# An Antibody on a STAS/SEC14 Domain Protein: Questions and Answers

Q: What surface does the binder cover?

A: The target is a STAS/SEC14 domain-containing protein from Thalassomonas. The binder, an antibody Fv, lies over its helices. Target I63, V66, M69, L73, A102 and L103 offer nonpolar surface, target R67, R70 and K99 carry positive charge, target D62 is negative, and target T59 and Q60 are polar.

Structures and binding effects here are all computed, not measured, and may be wrong.

Binder residues carry the prefix H: (heavy chain) or L: (light chain) and are numbered straight along each chain. Each mutant is compared with the reference, the best design so far.

Target sequence: MPYFCTWEAKGVYLRFSGVVTLAEVTESDDAMYEDPRFADIDYFIWDASKVTSLSLSDTQVDITAVRDMRVSLKKDRLKCAFIATEQRLIKQLEQYLEKTKALKICWQMALFQDIDRARQWLSE

Starting design, the first reference: VH: EVQLVESGPSLVKPSQTLSLTCSVTGDSISGRDWNWIRKFPGNKLEFMGYIDKDGDAYYKPSLKSRISITRDTSKNQYFLQLNSVTAEDTATYYCARDFDLDGDAFGGFEYWGQGTSVTVSS VL: DIQMTQTTSSLSASLGDGITISCRASQDIILSVNWYQQKPDGTVKLLIYYGIFLNSGVPSRFSGSGSGTDYSLTISNLEQEDIATYFCQQDDSKPVTFGGGTKLEIK

The two are predicted to dock like this:
């Protein structure tokens, strides 16, 4: 299994490793979004620090952002921390964040290279 | 490189059945939604229906009693039949493919055929 | 069915101008609107998908905007090749439906 999910007191921690597909990202997102606990979390950590490969086309990035925009209409408060170390993935996440700004998603979103920086940001 | 080409008669008599073929290259018709759209003289576009990834057809309600959409996956083609045509069915007919984003994503018609003009006249 | 309304059936503009084409949905479609260009020869191209995203190969002088029930296509720096009819189309609910079209003429 390329990911695991841990529900925390006020958030969710998702960790991916190795080669990850769009289908696995979509599945993990949908599982979190459909869980009754999702309404009550304050943050979400998307930890891809051990991912070696994840590649999305420009269209796939656009639609991923649209799916998240639709969720944000029902969940209006969330801090999303994305963690990546592989440079191509960092660039792809920066493109995703650009699309979320264009869609005016109300969530606070930020990219980090390590979990400690992400956790510090989430406590602010 | 995905290409759709409409073929069929350019003239059909009233009360007859209009039959069109869409030939697809650069993609497989299995596992995707495939559409028929027409444009009337006066530039109005009408969605007619589609055949889904599982081979089930969906039709615009006003056409449902006289339309059929089918496919032949071995020939990589899908088809339109429109029964009991009248002059009001005179139009340019297009086949089109949606974005394919995991089968339940919404999107525009990414690829269009060049269209085939059909006149219904005595 | 969701009705899409383009109240302007025809626009005239000069080369180099900017124009905006409007489209209204009968209900909130949450950016599920696509824009098409139909050239006089009958060919159809997707310009904008999901309200704001530019399709591959479409010049950046095209842009989409809007929310809720109200959507717009903007074309800046008009060129002769932009003579066409422009359609909005919703895909929030099936069956998908088109606006009545807005014909652009260059004077």
């Amino acid at each position: 299994m390329p990911y695991f999910c841990t529900w925390e007191a006020k958030g969710v921690y998702l960790r991916f490793s190795g080669v990850v597909t769009l289908a696995e990202v979509t599945e993990s997102d949908d599982a979190m979004y459909e869980d009754p606990r999702f309404a009550d979390i304050d943050y979400f950590i998307w930890d891809a620090s051990k991912v070696t490969s994840l590649s999305l086309s420009d269209t796939q990035v656009d639609i991923t952002a649209v799916r998240d925009m639709r969720v944000s209409l029902k969940k209006d408060r969330l801090k999303c921390a994305f963690i990546a170390t592989e440079q191509r993935l960092i660039k792809q996440l920066e493109q995703y964040l650009e699309k979320t700004k264009a869609l005016k998603i109300c969530w606070q979103m930020a990219l980090f290279q390590d979990i400690d920086r992400a956790r510090q940001w989430l406590s602010e | 490189e995905v290409q759709l080409v409409e073929s069929g008669p350019s003239l059909v008599k009233p009360s007859q059945t209009l039959s069109l073929t869409c030939s697809v290259t650069g993609d497989s018709i299995s596992g995707r939604d495939w559409n028929w759209i027409r444009k009337f003289p006066g530039n109005k576009l009408e969605f007619m229906g589609y055949i889904d990834k599982d081979g089930d057809a969906y039709y615009k309600p006003s056409l449902k009693s006289r339309i059929s959409i089918t496919r032949d996956t071995s020939k990589n083609q899908y088809f339109l039949q429109l029964n009991s045509v009248t002059a009001e069915d005179t139009a340019t007919y297009y086949c089109a493919r949606d974005f394919d984003l995991d089968g339940d994503a919404f999107g525009g018609f990414e690829y269009w055929g060049q269209g085939t003009s059909v006149t219904v006249s005595s | 069915d969701i009705q899409m309304t383009q109240t302007t059936s025809s626009l005239s503009a000069s080369l180099g101008d900017g124009i905006t084409i409007s489209c209204r949905a009968s209900q909130d479609i949450i950016l599920s609107v696509n824009w098409y260009q139909q050239k006089p020869d009958g060919t159809v191209k997707l310009l904008i998908y999901y309200g704001i995203f530019l399709n591959s190969g479409v010049p950046s002088r095209f842009s989409g905007s809007g929310s809720g029930t109200d959507y717009s296509l903007t074309i800046s720096n008009l060129e002769q090749e932009d003579i066409a009819t422009y359609f909005c189309q919703q895909d929030d609910s099936k069956p998908v439906t088109f606006g009545g079209g807005t014909k652009l003429e260059i004077k």

## 1. L:L31V

Q: Is the L:L31V mutant predicted to bind the target worse than the reference?

A: No, about equally, so the reference stays. L:L31, in CDR-L1, only grazes target M69 and L103, and V31 does the same. Nearby, L:Y49 gains a hydrogen bond to target T59. The substitution trades one nonpolar side chain for a slightly smaller one at the edge of the contact, which probably explains the small effect.

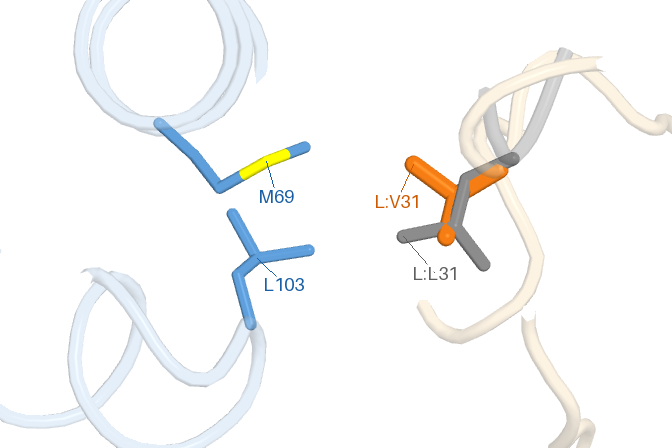
L:L31V with target M69 and L103; old side chain gray, new one orange, target blue. Dashes in these pictures mark polar contacts in a single prediction; the text follows the consensus of the predictions, so the two can differ.

## 2. L:I52Y

Q: State how the L:I52Y substitution alters the modelled interaction between binder and target.

A: The interaction is diminished, and the reference stays. In CDR-L2, L:I52 rests against target A102 and L103, a nonpolar patch. Y52 keeps no lasting contact with the target. A new salt bridge between H:D104 and target R67 does not make up for it in the prediction. The larger, more polar tyrosine is probably a poorer match for this patch.

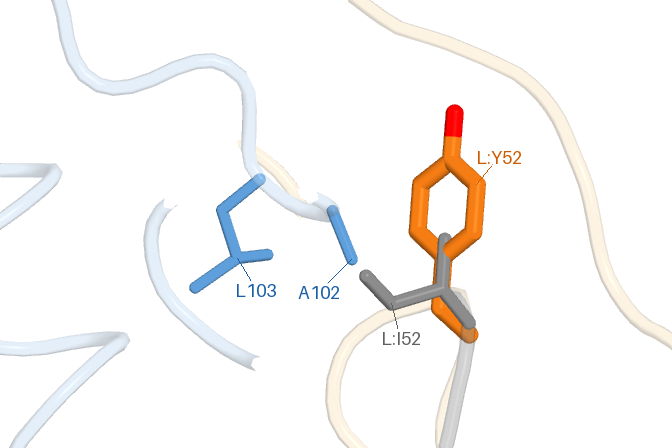
L:I52Y with target A102 and L103.

## 3. H:D102F + L:I30L

Q: For predicted binding to the target, is the H:D102F + L:I30L mutant an upgrade or a downgrade?

A: A downgrade; the reference stays. H:D102, in CDR-H3, makes only faint contact with target L22, while L:I30, in CDR-L1, lies against target M69 and L73. The mutant's modelled structure is too uncertain to show what replaces these contacts. The contacts therefore don't explain the loss, and it cannot be assigned to either substitution.

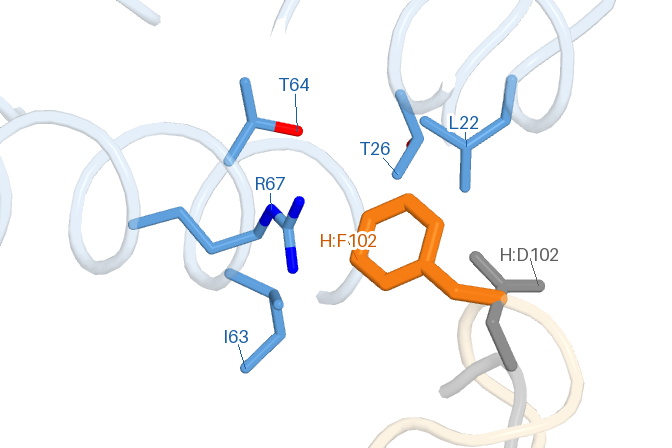
H:D102F with target L22, T26, I63, T64 and R67.

## 4. L:D91N + L:D92E

Q: Does L:D91N + L:D92E give this binder better predicted affinity for the target than the reference has?

A: Yes, better affinity, and this mutant becomes the new reference. Both residues are in CDR-L3. Position 91 has no steady target contact before or after. At position 92, aspartate and glutamate each form a salt bridge with target R70. Glutamate keeps the negative charge on a longer side chain, which may suit the arginine, but the contact list looks the same, and the pair was not tested separately.

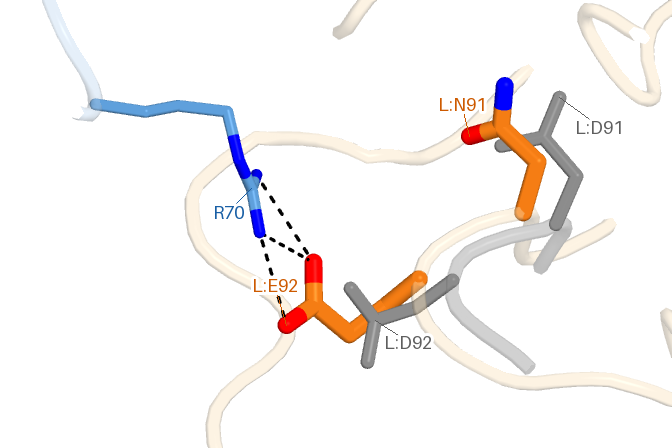
L:D91N and L:D92E with target R70.

## 5. L:S32T + L:E92D

Q: What happens to predicted binding in the L:S32T + L:E92D mutant?

A: It likely goes down, by a large margin, so the reference stays. In the reference, L:S32 in CDR-L1 hydrogen-bonds to target R70, and L:E92 forms a salt bridge with the same arginine. The model gives no trustworthy placement for either new residue. Both substitutions are chemically mild, so the size of the drop is unexplained, and the two share the blame.

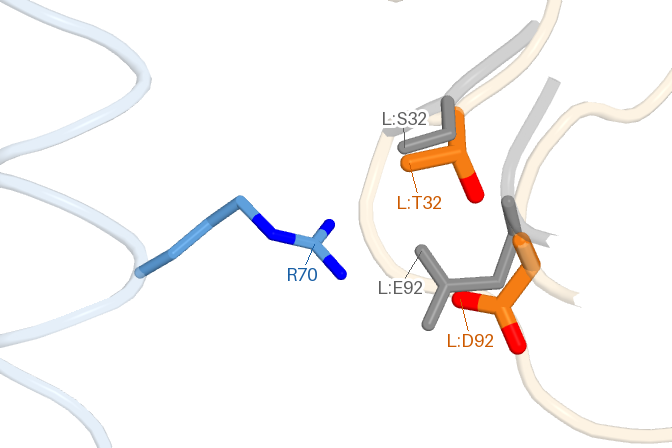
L:S32T and L:E92D with target R70.

## 6. L:Y49H

Q: Does L:Y49H reduce predicted binding to the target?

A: No, binding holds, and the reference stays. L:Y49 is a framework residue beside CDR-L2 that hydrogen-bonds to target D62 and lies against it. H49 does both as well, and H:D104 gains a salt bridge with target R67. Histidine is also a polar aromatic residue, which probably lets it stand in for tyrosine here.

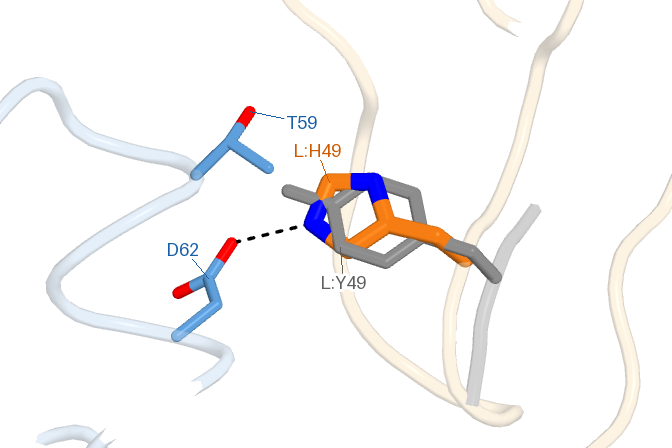
L:Y49H with target T59 and D62.

## 7. L:Y49R

Q: Is the L:Y49R mutant predicted to bind the target worse than the reference?

A: No, about equally; the reference is kept. Y49's hydrogen bond and packing at target D62 give way to a salt bridge from R49 to the same residue. Opposite charges attract, so the new contact plausibly offsets the lost ones.

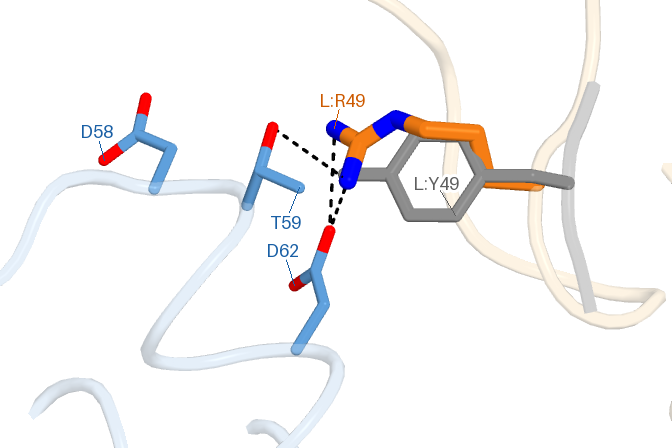
L:Y49R with target D58, T59 and D62.

## 8. H:S30T + L:I30L

Q: State how the H:S30T + L:I30L pair alters the modelled interaction between binder and target.

A: The interaction is diminished, and the reference stays. H:S30, in CDR-H1, has no steady target contact, and neither does T30. L:I30 leaves target M69 and L73; L30 instead lies against target R70 and hydrogen-bonds to it through its backbone. Giving up nonpolar neighbors for a charged one may be the cost, though the pair was tested only together.

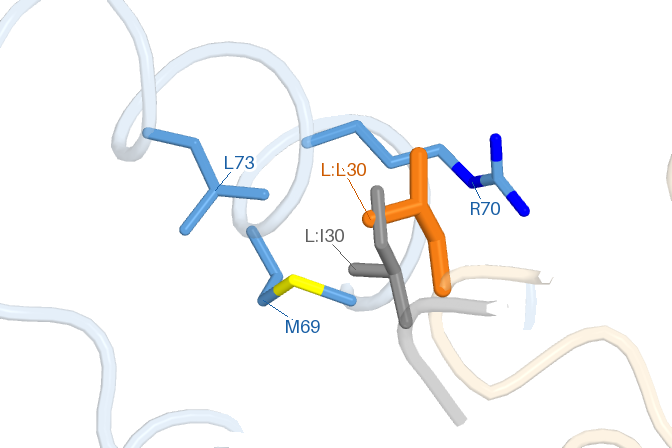
L:I30L with target M69, R70 and L73.

## 9. L:I30Q + L:S32K

Q: For predicted binding to the target, is the L:I30Q + L:S32K mutant an upgrade or a downgrade?

A: A downgrade, and a large one; the reference stays. Both substitutions are in CDR-L1, where I30 meets target M69 and L73 and S32 hydrogen-bonds to target R70. Neither new side chain is placed reliably. Q30 is polar where the neighbors are nonpolar, and K32 brings positive charge toward an arginine, so either or both could be responsible.

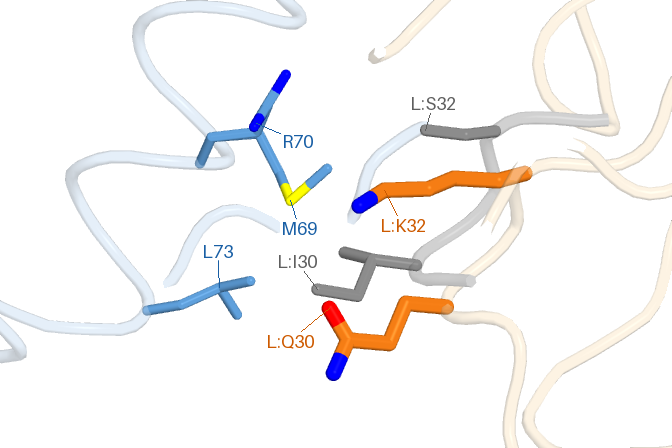
L:I30Q and L:S32K with target M69, R70 and L73.

## 10. H:D100F + L:I52W

Q: Does H:D100F + L:I52W give this binder better predicted affinity for the target than the reference has?

A: No, much poorer affinity, and the reference stays. H:D100, in CDR-H3, grazes target R67, and F100 has no steady contact. In CDR-L2, W52 keeps target L103 but loses A102, and L:F53 loses target K99. H:F99 gains target I63, and the backbone of L:I30 gains a hydrogen bond to target R70. One possible reason is tryptophan's bulk against the small patch, but the loss of a negative charge near R67 could also contribute.

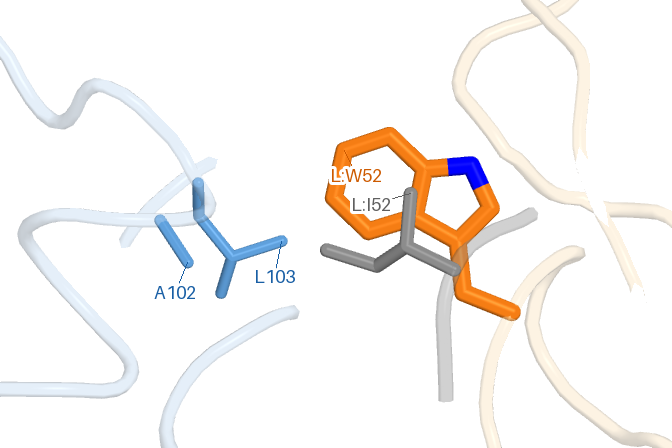
L:I52W with target A102 and L103.

## 11. H:F99I

Q: What happens to predicted binding in the H:F99I mutant?

A: It likely stays put, so the reference does too. H:F99, in CDR-H3, lies against target T59, and I99 only brushes it. Isoleucine is still nonpolar but has no aromatic ring. The weaker contact costs little in the prediction, which suggests that this one adds little.

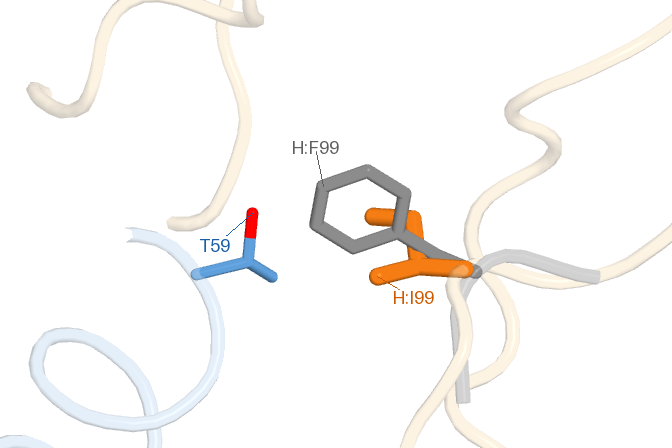
H:F99I with target T59.

## 12. H:D102Y

Q: Does H:D102Y reduce predicted binding to the target?

A: No, binding holds, and the reference stays. H:D102, in CDR-H3, lightly touches target L22 and R67. Y102 settles against L22 instead. An aromatic contact with a leucine seems to balance the loss of a negative charge near an arginine.

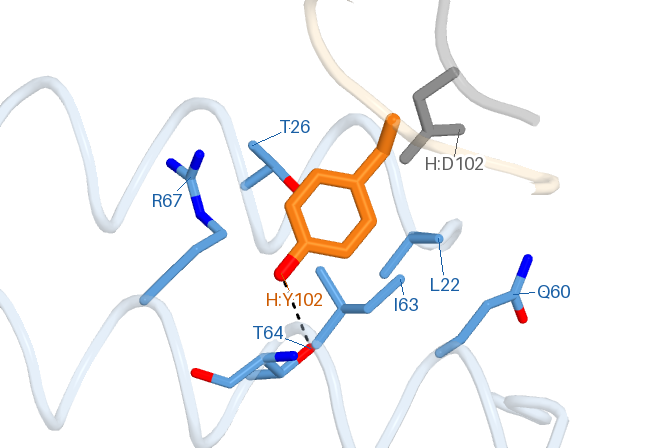
H:D102Y with target L22, T26, Q60, I63, T64 and R67.

## 13. H:F99L + L:I30L

Q: Is the H:F99L + L:I30L mutant predicted to bind the target worse than the reference?

A: Yes, worse; the reference stays. In CDR-H3, L99 still lies against target T59, as F99 does. In CDR-L1, L30 trades target M69 and L73 for target R70, with a hydrogen bond from its backbone. The visible change is at position 30, which hints that the cost arises there, but the pair does not isolate it.

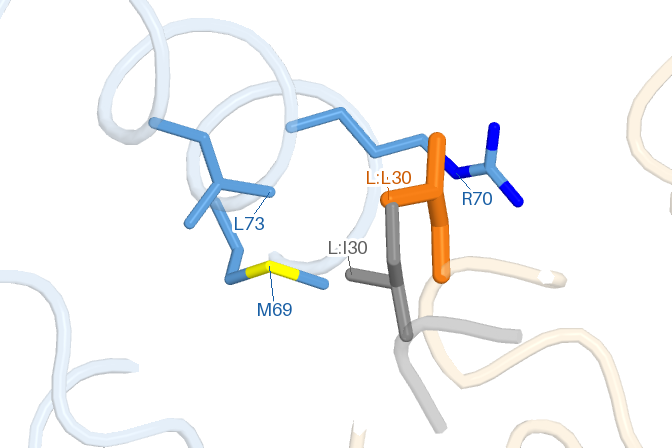
L:I30L with target M69, R70 and L73.

## 14. L:S32I + L:F53L

Q: State how the L:S32I + L:F53L pair alters the modelled interaction between binder and target.

A: The interaction is strongly diminished, and the reference stays. L:S32 hydrogen-bonds to target R70 from CDR-L1, while L:F53, in CDR-L2, lies against target D62, K99 and L103. The model cannot settle either replacement. Isoleucine's side chain cannot hydrogen-bond, a likely part of the loss, but F53L may matter too.

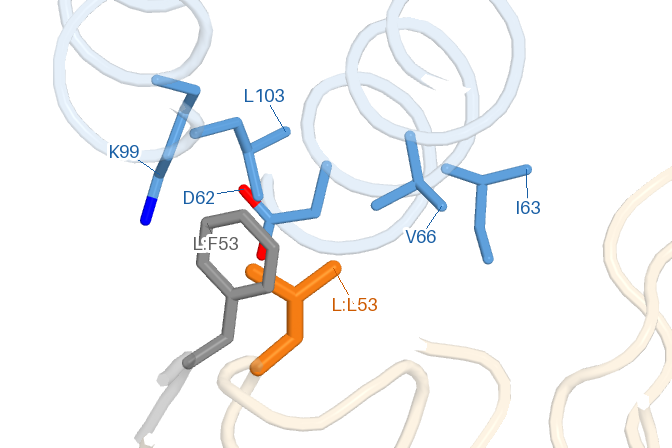
L:F53L with target D62, I63, V66, K99 and L103.

## 15. L:S32W + L:Y49L

Q: For predicted binding to the target, is the L:S32W + L:Y49L mutant an upgrade or a downgrade?

A: A downgrade, again a large one; the reference stays. S32 bonds to target R70, and Y49 bonds to and lies against target D62. Neither replacement has a dependable position in the model. Tryptophan is far bulkier than serine, and leucine has no polar group for D62, so both are suspects.

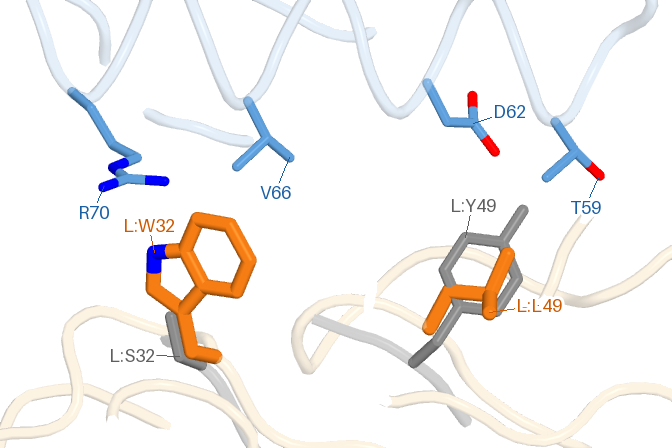
L:S32W and L:Y49L with target T59, D62, V66 and R70.

## 16. H:F106W

Q: Does H:F106W give this binder better predicted affinity for the target than the reference has?

A: No, about equal affinity, and the reference stays. H:F106, in CDR-H3, lies against target I63, and W106 has no steady target contact. Since binding is expected to hold without it, this contact probably contributes little.

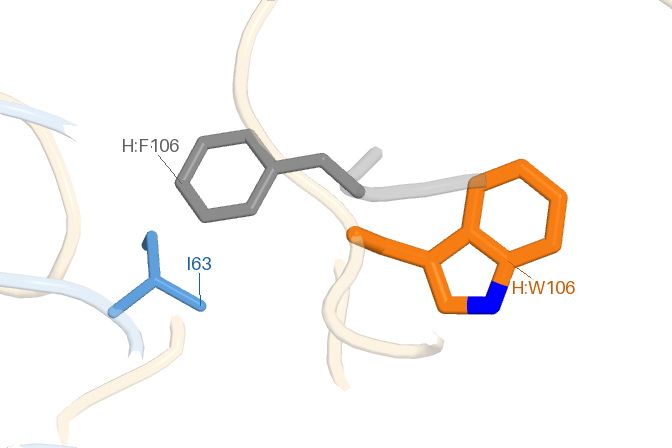
H:F106W with target I63.

## 17. H:G108I

Q: What happens to predicted binding in the H:G108I mutant?

A: It likely goes up, and this mutant becomes the new reference. Position 108, in CDR-H3, has no steady target contact with either residue. The one contact gained is elsewhere, where L:I30 now also lies against target R70. Any benefit is therefore probably indirect, perhaps through the shape of the loop, and the contacts don't settle it.

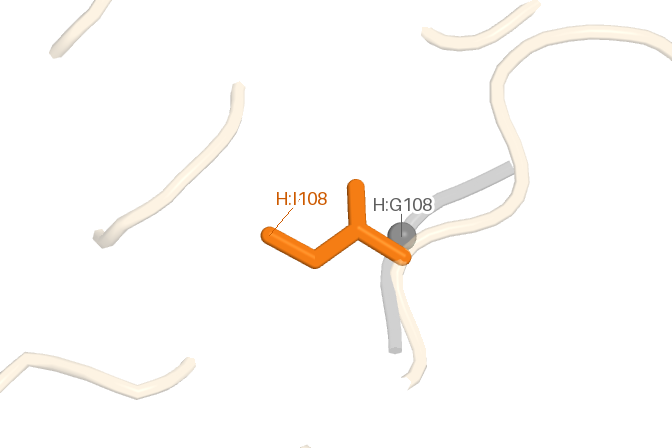
H:G108I, with no target residue close enough to be drawn.

## The final design

Q: Which design is the overall best?

A: The last reference, which carries L:D91N, L:D92E and H:G108I. It is predicted to bind far better than the starting design.

Final design: VH: EVQLVESGPSLVKPSQTLSLTCSVTGDSISGRDWNWIRKFPGNKLEFMGYIDKDGDAYYKPSLKSRISITRDTSKNQYFLQLNSVTAEDTATYYCARDFDLDGDAFGIFEYWGQGTSVTVSS VL: DIQMTQTTSSLSASLGDGITISCRASQDIILSVNWYQQKPDGTVKLLIYYGIFLNSGVPSRFSGSGSGTDYSLTISNLEQEDIATYFCQQNESKPVTFGGGTKLEIK

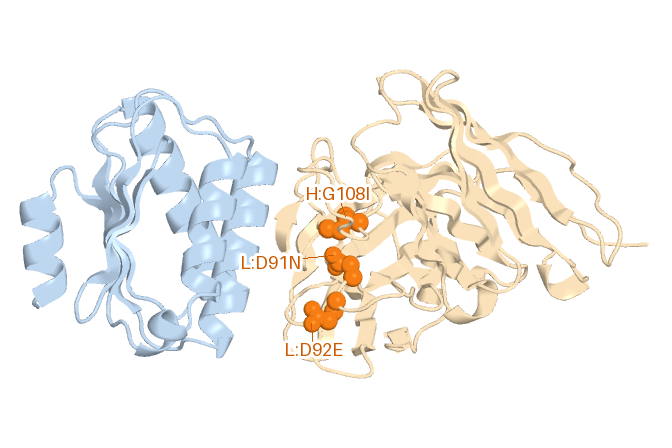
The whole final complex, target pale blue and binder pale orange, with the side chains that differ from the start as orange spheres.

## What this target wants from a binder

Q: Which positions carry the interface, and what does each need?

A: The predictions favor a light chain that pairs nonpolar contacts with a polar grip on target R70. Position L:52 favors isoleucine against target A102 and L103: tyrosine alone is worse, and tryptophan fails in a pair. Position L:30 favors isoleucine near target M69 and L73; leucine and glutamine appear only in losing pairs, so that lesson is less certain.

For target R70, the predictions favor serine at L:32 and an acid at L:92, with glutamate in the best design. Threonine, lysine, isoleucine and tryptophan at L:32 all come with large losses, though always beside a second substitution. Position L:49 needs something that can engage target D62: tyrosine, histidine and arginine serve about equally, while leucine is seen only in a losing pair. Phenylalanine at L:53 is best kept, though its one replacement was also paired.

The heavy chain looks more forgiving. H:F99I, H:D102Y and H:F106W each leave predicted binding about level, and H:G108I improves it without touching the target.

What to avoid, then, is a bulky or polar side chain at L:52, and casual changes at L:30 or L:32.